An arginine reaches out from a loop of XylDLEGF operon transcriptional activator 1, offering a binder both a charged tip to pair with and a long stem to lean against. The target here is the HTH araC/xylS-type domain of this Pseudomonas putida protein, and its partner is a 91-residue minibinder.

Target sequence: ERVVQFIEENLKRNISLERLAELAMMSPRSLYNLFEKHAGTTPKNYIRNRKLESIRACLNDPSANVRSITEIALDYGFLHLGRFAENYRSAFGELPSDTLRQ

Starting binder: SGEQAATIEEVIDAVPSPEGIAKMDMKLFDMIEKNKDDEEMRDFLEAMLLALAKILKVLEKYPDISDEEIKEIGKKIVKEAYEEFRKKYDQ

Predicted starting complex, target first:
Amino acid sequence: ERVVQFIEENLKRNISLERLAELAMMSPRSLYNLFEKHAGTTPKNYIRNRKLESIRACLNDPSANVRSITEIALDYGFLHLGRFAENYRSAFGELPSDTLRQ
Amino acid sequence: SGEQAATIEEVIDAVPSPEGIAKMDMKLFDMIEKNKDDEEMRDFLEAMLLALAKILKVLEKYPDISDEEIKEIGKKIVKEAYEEFRKKYDQ
């Protein structure tokens, strides 16, 4: 609960596994086991997927006035834009540009 | 290459307006998918995306900038991004 809330409040920031483990008062291995058991994935993948979902919500929201997919991806810490596009398509079945056009 | 040169011209032509930049940003993402198996072309397209993001930052910082001024700044930003991309491939 506290770890998930921290992730949600900090999606545009660098979120280290060490800081998550410290917040949860857990070892890194215990943190990995917690995410595997309850979310079925690693903490790193969980965070990445939450970032992608937040970006998609912005791209779908006409009031967000997204002028640049690149700018929003960089704001969330995606440094390699080709990899970002691939991860986005893998998660949602369409390109970020496809989402924005709708 | 000739395809890269044509793309650079399109990017520069988009610069005077935020609407043009937004359309070019989307087009460049489409091109990355189309060229996902060509590492050099993907790196080039990524450099152009980053150049457009920098140009948007200038427009945000200087809302009274003239079309002529932003186009000249845009040319410099695009050339710098291209030169940085070329360093990886000139060795």

Every structure and binding effect below is computed, not measured.

That arginine is the target's R67, met by the binder's P18, L56 and E60. Along the binder's second helix, D25 and F29 sit against the target's I69 and T70, while M26 and D30 face the target helix carrying S97, L100 and R101. From the binder's third helix, E46, L49 and L50 gather around target L81. This design begins as the current lead, and each mutant is built on whichever design leads at the time.

What is the binding consequence of A22→W, F29→Q, L49→Y and L56→D together? Greatly reduced binding is predicted. In the current lead, F29, L49 and L56 rest on the target's I69 region, L81 and R67 respectively, whereas the mutant has no reliable placement. Making that hydrophobic face more polar is a plausible cause, though no one edit can be blamed.

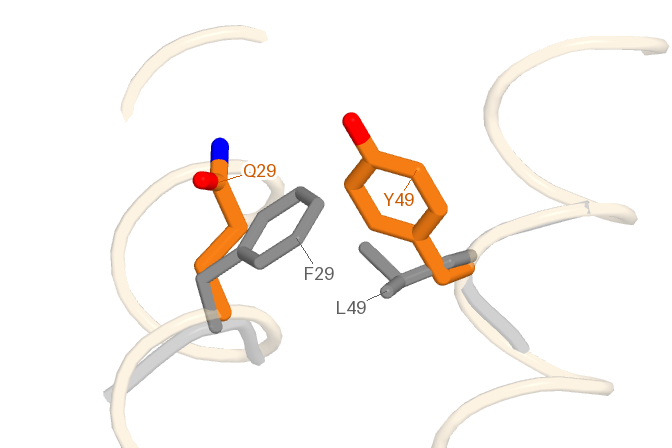
F29→Q and L49→Y, with the old binder overlaid on the new pose: old side chains are gray, new ones orange, and target residues, blue in close-ups, are too distant to draw here. Throughout, dashed lines are the polar contacts of just the one model drawn; the description keeps to bonds found in a majority of the models.

Does the mutant with D25→W and L49→S bind more tightly than the current lead? No, it is predicted to bind far less tightly. The binder's D25 hydrogen-bonds to target T70 and the backbone of I69, a job for which tryptophan seems too bulky. Serine also offers target L81 less surface than leucine does. With no dependable pose, both explanations remain inferences.

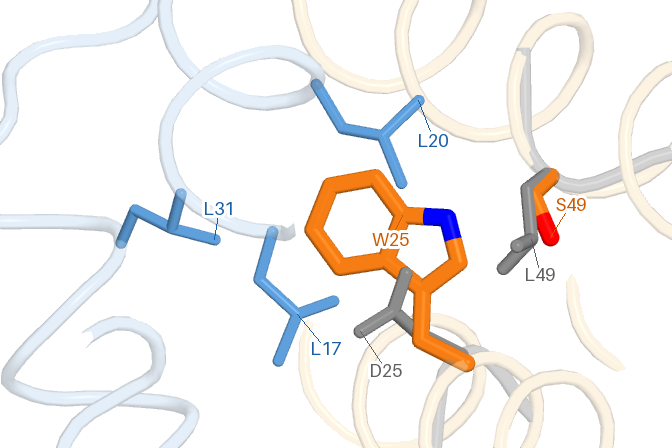
D25→W and L49→S, with the old binder overlaid on the new pose, beside target L17, L20 and L31.

Would you expect E3→I with F29→L to destabilise the complex? Yes, the modelled complex is less stable. Binder position 3 has no lasting target contact in either form. The ring of F29 spans the target's I69, T70, F84 and A85, while leucine keeps only I69, so thinner packing may contribute.

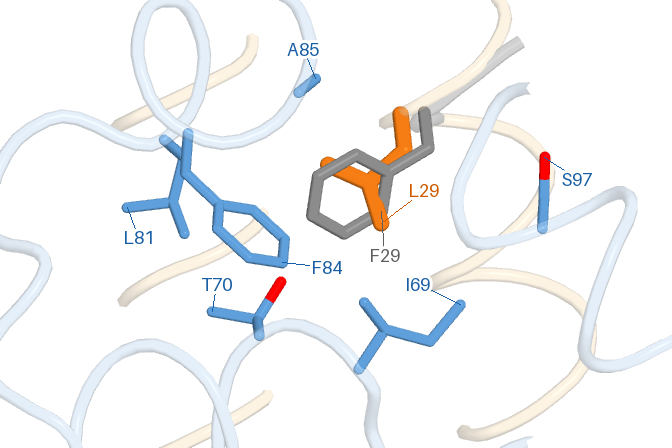
F29→L among target I69, T70, L81, F84, A85 and S97.

What happens to binding if we go with M26→N and D30→E? It is expected to get much weaker. In the current lead, M26 lies across target S97, L100 and R101, and D30 hydrogen-bonds to that serine and forms a salt bridge with the arginine. The mutant cannot be placed with confidence. Asparagine gives up hydrophobic reach, and glutamate may hold its charge too far out.

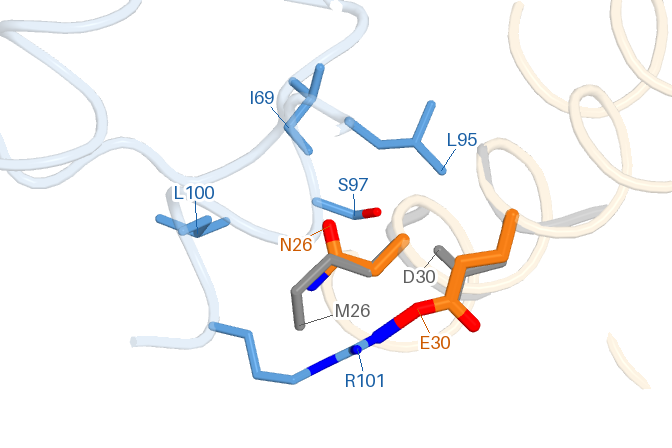
M26→N and D30→E with target I69, L95, S97, L100 and R101.

Would L49→Q with E60→W strengthen the binder's grip? No, the predicted grip weakens. Glutamine still meets target L81 and adds T70, but it puts a polar group beside a greasy side chain. Tryptophan gives up the salt bridge to target R67 and finds no steady partner. Either change could be responsible.

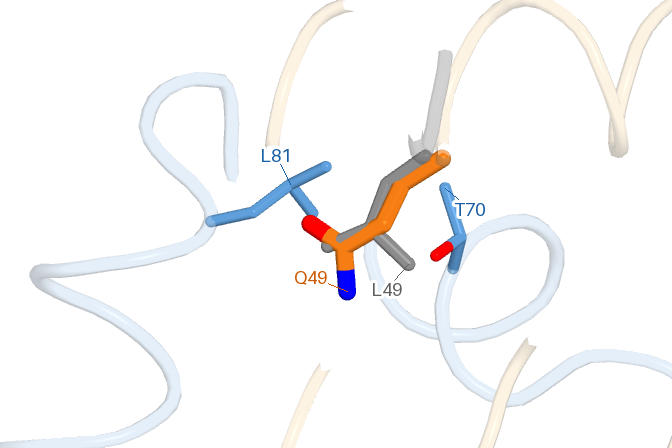
L49→Q beside target T70 and L81.

What does M26→N alone mean for binding? Reduced binding is predicted. Where methionine covers the target's S97, L100 and R101, asparagine only grazes I69, S97 and L100. This patch appears to suit a long, nonpolar side chain. The loss is milder than with D30→E included, suggesting that the longer acid carries its own cost.

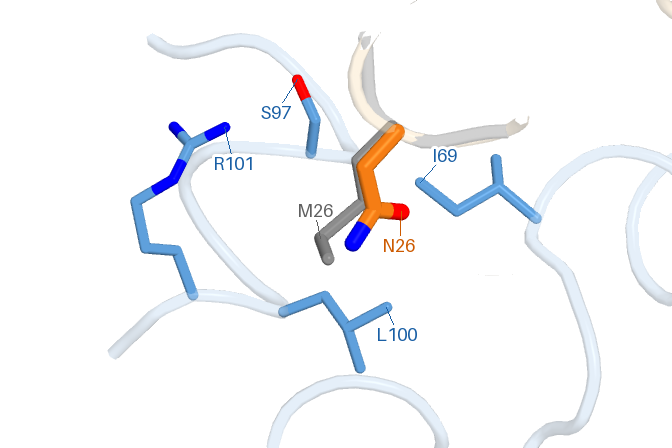
M26→N with target I69, S97, L100 and R101.

Does the K57→N mutant bind more tightly than the current lead? No, about as tightly, by prediction. Both side chains merely brush the target's E71, so there is probably little to lose here. The edit is not kept.

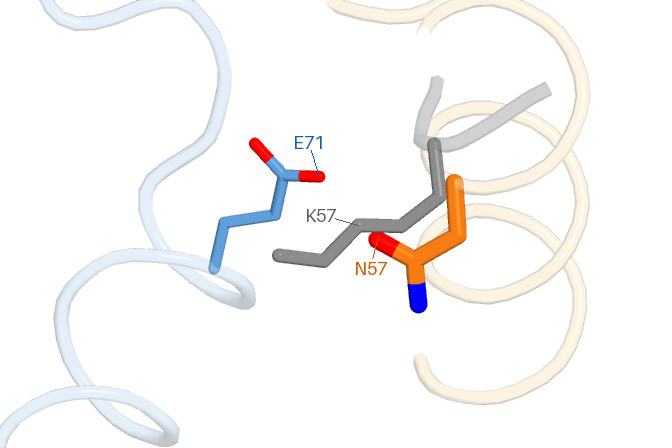
K57→N near target E71.

Would you expect F29→L with E46→Q to destabilise the complex? No, it is predicted to be slightly stabilised, and this mutant becomes the current lead. The binder's L29 touches target I69 and L81. Its Q46 keeps the hydrogen bond to the backbone of target L81 and adds one to that of L79, plausibly because an amide can donate as well as accept. Since F29→L fared worse in its earlier pairing, glutamine may be the helpful edit, but it is not tested alone.

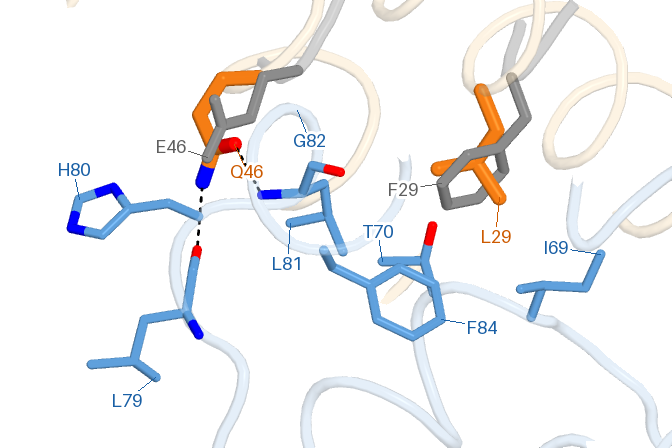
F29→L and E46→Q with target I69, T70, L79, H80, L81, G82 and F84.

What happens to binding with A53→N? Nothing really; the computed binding is roughly unchanged. Alanine hardly reaches the target's T70 and L74, while asparagine settles against L74. A polar group may gain little from touching a leucine, and the current lead stays.

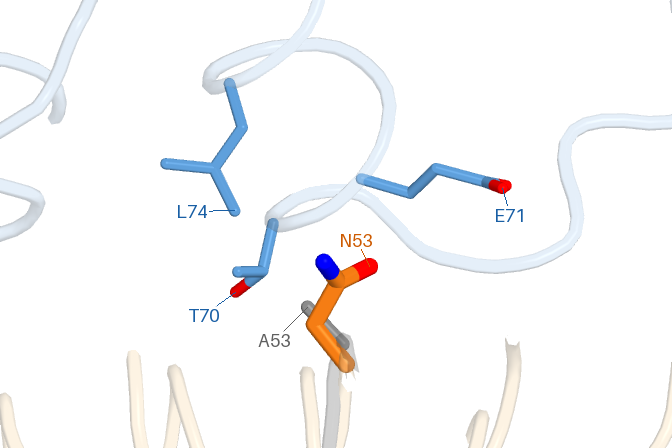
A53→N beside target T70, E71 and L74.

Would M26→N, D30→W, K36→N and Q46→I strengthen the grip? No, they are predicted to weaken it severely, and no convincing pose emerges. Replacing the binder's K36 removes a positive charge near target R89. However, the other edits remove the methionine on target L100, the acid paired with R101 and the amide bonded to the L79 and L81 backbone, which probably outweighs any relief.

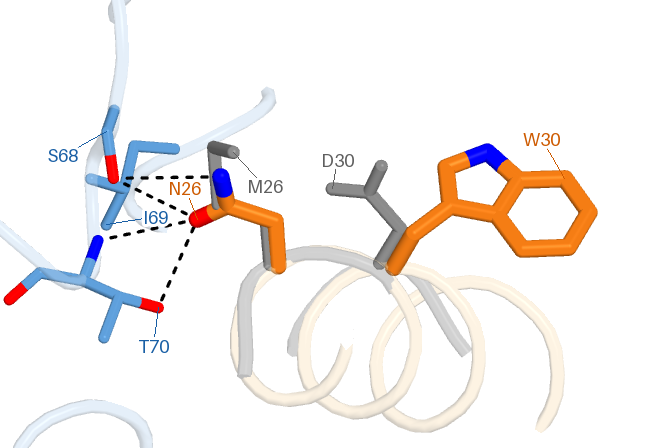
M26→N and D30→W, with the old binder overlaid on the new pose, beside target S68, I69 and T70.

What is the effect of E60→R on binding? Essentially unaltered binding is predicted, so the edit is left behind. Glutamate pairs with the target's R67 while sitting near its like-charged E71, and arginine pairs with E71 instead. Trading one salt bridge for another seems to come out even.

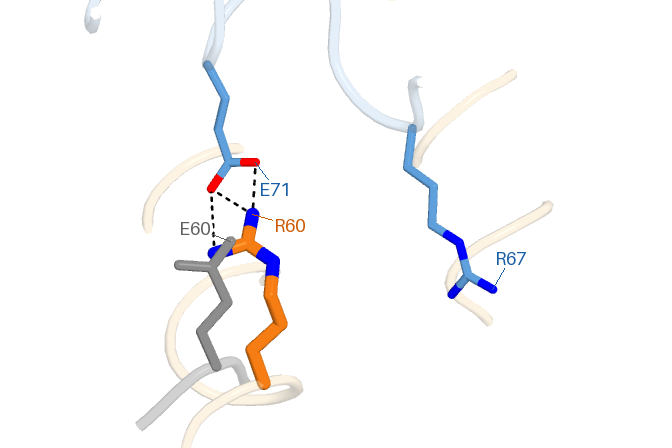
E60→R with target R67 and E71.

Does a mutant carrying D25→N, L29→M, Q46→M and A53→T bind more tightly? No, far less tightly in the model, with no trustworthy placement. The current lead holds the target backbone through its D25 and Q46. Methionine cannot reproduce glutamine's hydrogen bonds, and asparagine lacks aspartate's charge. Both anchors may suffer, although the four edits cannot be separated.

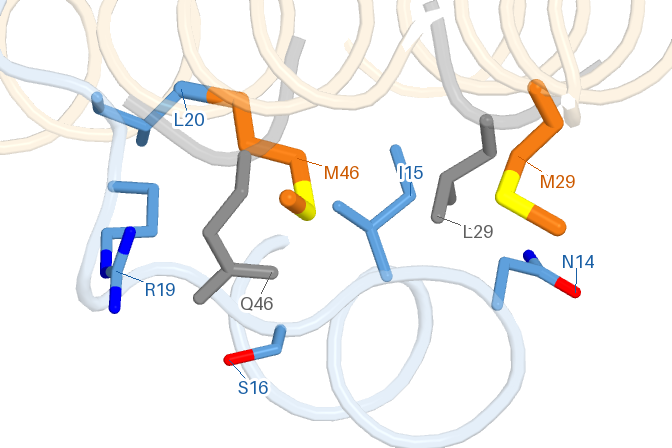
Q46→M and L29→M, with the old binder overlaid on the new pose, beside target N14, I15, S16, R19 and L20.

Would you expect Q46→I alone to destabilise the complex? Yes, it is predicted to be greatly destabilised. Isoleucine's side chain cannot hydrogen-bond to the backbone of target L79 and L81, and the binder no longer finds a clear pose. This single edit points to the binder's Q46 as a polar anchor, despite its greasy neighbours.

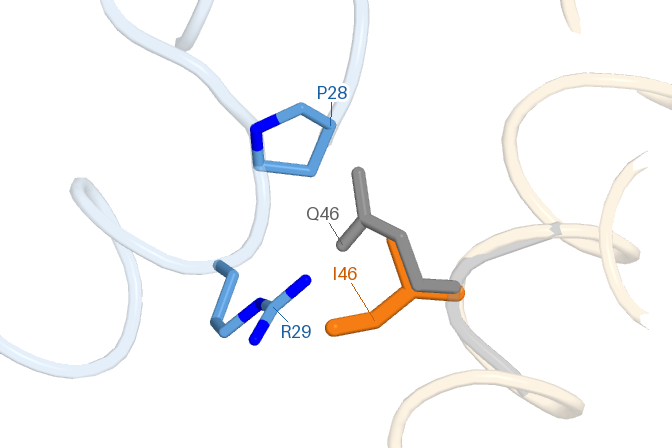
Q46→I, with the old binder overlaid on the new pose, beside target P28 and R29.

What happens if we go with L29→D and Q46→L? Predicted binding gets much weaker, and the pose becomes uncertain. Leucine, like isoleucine, lacks the amide that holds the target backbone. Aspartate may add a penalty by bringing charge to the spot between target I69 and L81.

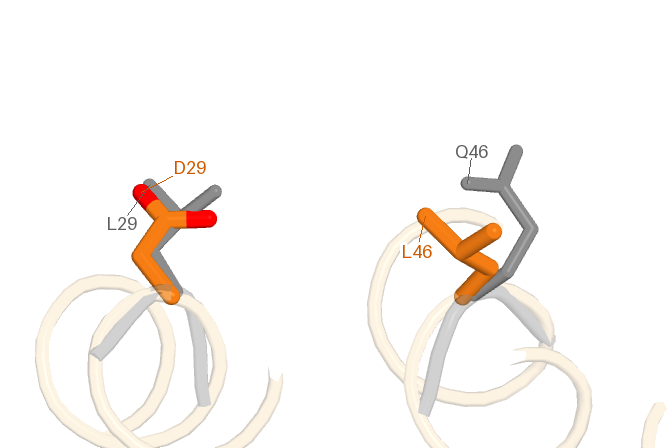
Q46→L and L29→D, with the old binder overlaid on the new pose and no target residue near enough to draw.

Would D25→Y with Q46→W tighten the grip? No, the expected grip is far weaker. In the current lead, D25 hydrogen-bonds with target S68, I69 and T70, and Q46 with target L79 and L81. Large aromatic rings probably cannot recreate such close polar fits, though there is no reliable pose to check.

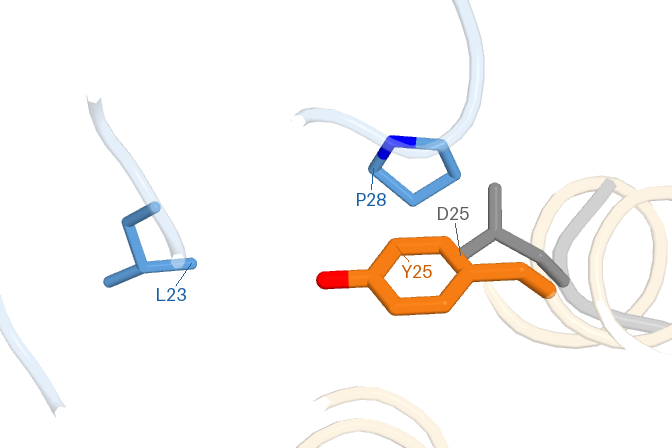
D25→Y, with the old binder overlaid on the new pose, beside target L23 and P28.

What do L49→Q and E60→W do to binding now that the current lead carries L29 and Q46? Sharply reduced binding is predicted. The edits replace the leucine resting on target T70 and L81 and the glutamate paired with R67. This time the binder has no settled position, and the contacts do not explain why the penalty is larger.

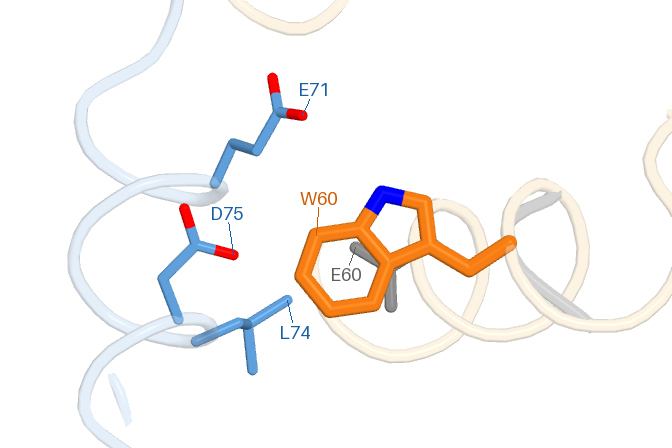
E60→W, with the old binder overlaid on the new pose, beside target E71, L74 and D75.

Does the E33→V mutant bind more tightly than the current lead? Yes, it is predicted to, and it takes over. Glutamate lies against the target's A85, R89 and L95 and forms a salt bridge with R89, while valine keeps only L95. The binder's E60 also loses its bridge to target R67, so the contacts alone do not explain the gain. Perhaps a small hydrophobic group is cheaper to bury beside target L95 than a charged one.

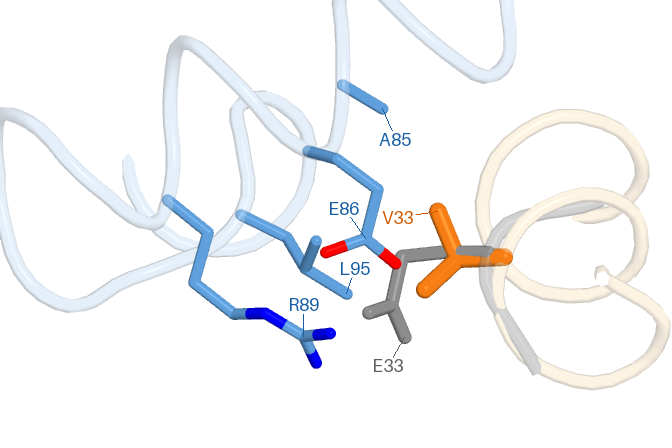
E33→V with target A85, E86, R89 and L95.

Would you expect L49→Q on its own to destabilise the complex? Yes, the computed complex is far less stable. Glutamine keeps leucine's contacts with target T70 and L81 and even adds a hydrogen bond to T70. Meanwhile, the binder's D25 loses its packing against target S68 and its bond to the T70 backbone. The new bond probably cannot repay the cost of burying an amide and disturbing that anchor.

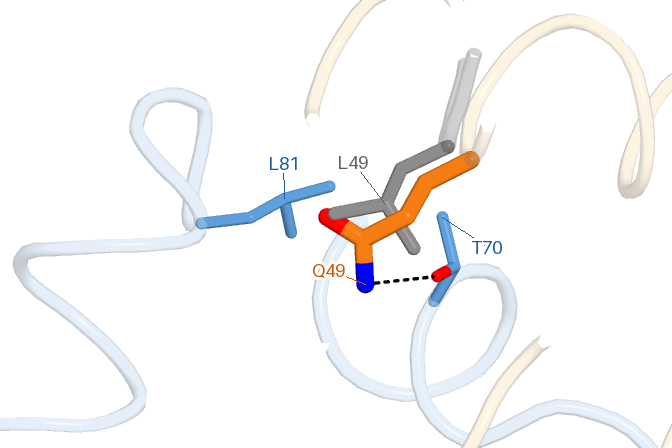
L49→Q with target T70 and L81.

What happens to binding with A22→K, K34→A, A53→L and L59→Y? It is predicted to improve, and all four edits are kept. Both original alanines only skim the target, whereas the new lysine lies against target R67 and L100 and the new leucine against T70 and E71. The binder's A34 and Y59 make no lasting target contact. Filling gaps is a reasonable explanation, but no edit can claim the credit alone.

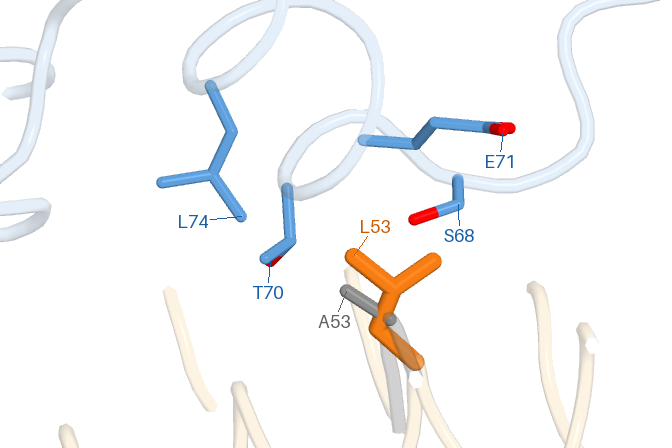
A53→L among target S68, T70, E71 and L74.

That mutant is the best design overall, with a confidently modelled interface and far better predicted binding than the start. It carries A22→K, F29→L, E33→V, K34→A, E46→Q, A53→L and L59→Y.

Final binder: SGEQAATIEEVIDAVPSPEGIKKMDMKLLDMIVANKDDEEMRDFLQAMLLALLKILKVYEKYPDISDEEIKEIGKKIVKEAYEEFRKKYDQ

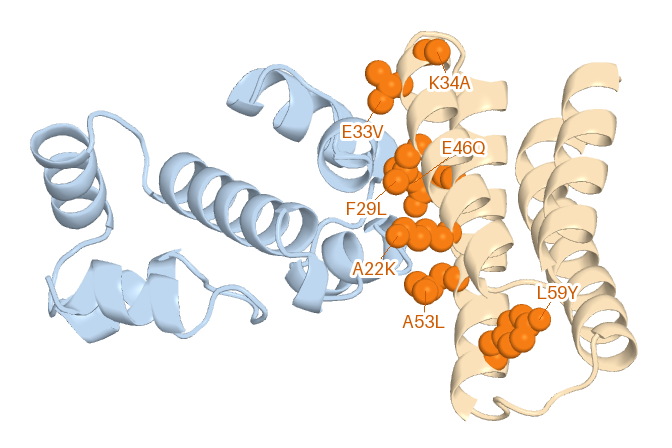
The whole final complex, with the target pale blue, the binder pale orange and side chains that differ from the start as orange spheres.

The predictions favor a binder that pins the target's backbone with polar side chains and packs hydrophobic ones nearby. Single edits give the clearest support to glutamine at binder position 46 for the backbone of target L79 and L81, leucine at 49 against target L81, methionine at 26 across target S97, L100 and R101, and valine at 33 beside target L95.

Less directly, they favor aspartate at binder position 25 for the target's S68 to T70, aspartate at 30 for target S97 and R101, a hydrophobic residue at 29 on target I69, and perhaps longer side chains with packing surface at binder positions 22 and 53. Binder positions 57 and 60 tolerate some polar swaps. What the predictions discourage is replacing the polar anchors with greasy or bulky groups, or putting polar groups at binder positions 26, 29 and 49, even when an extra hydrogen bond is on offer.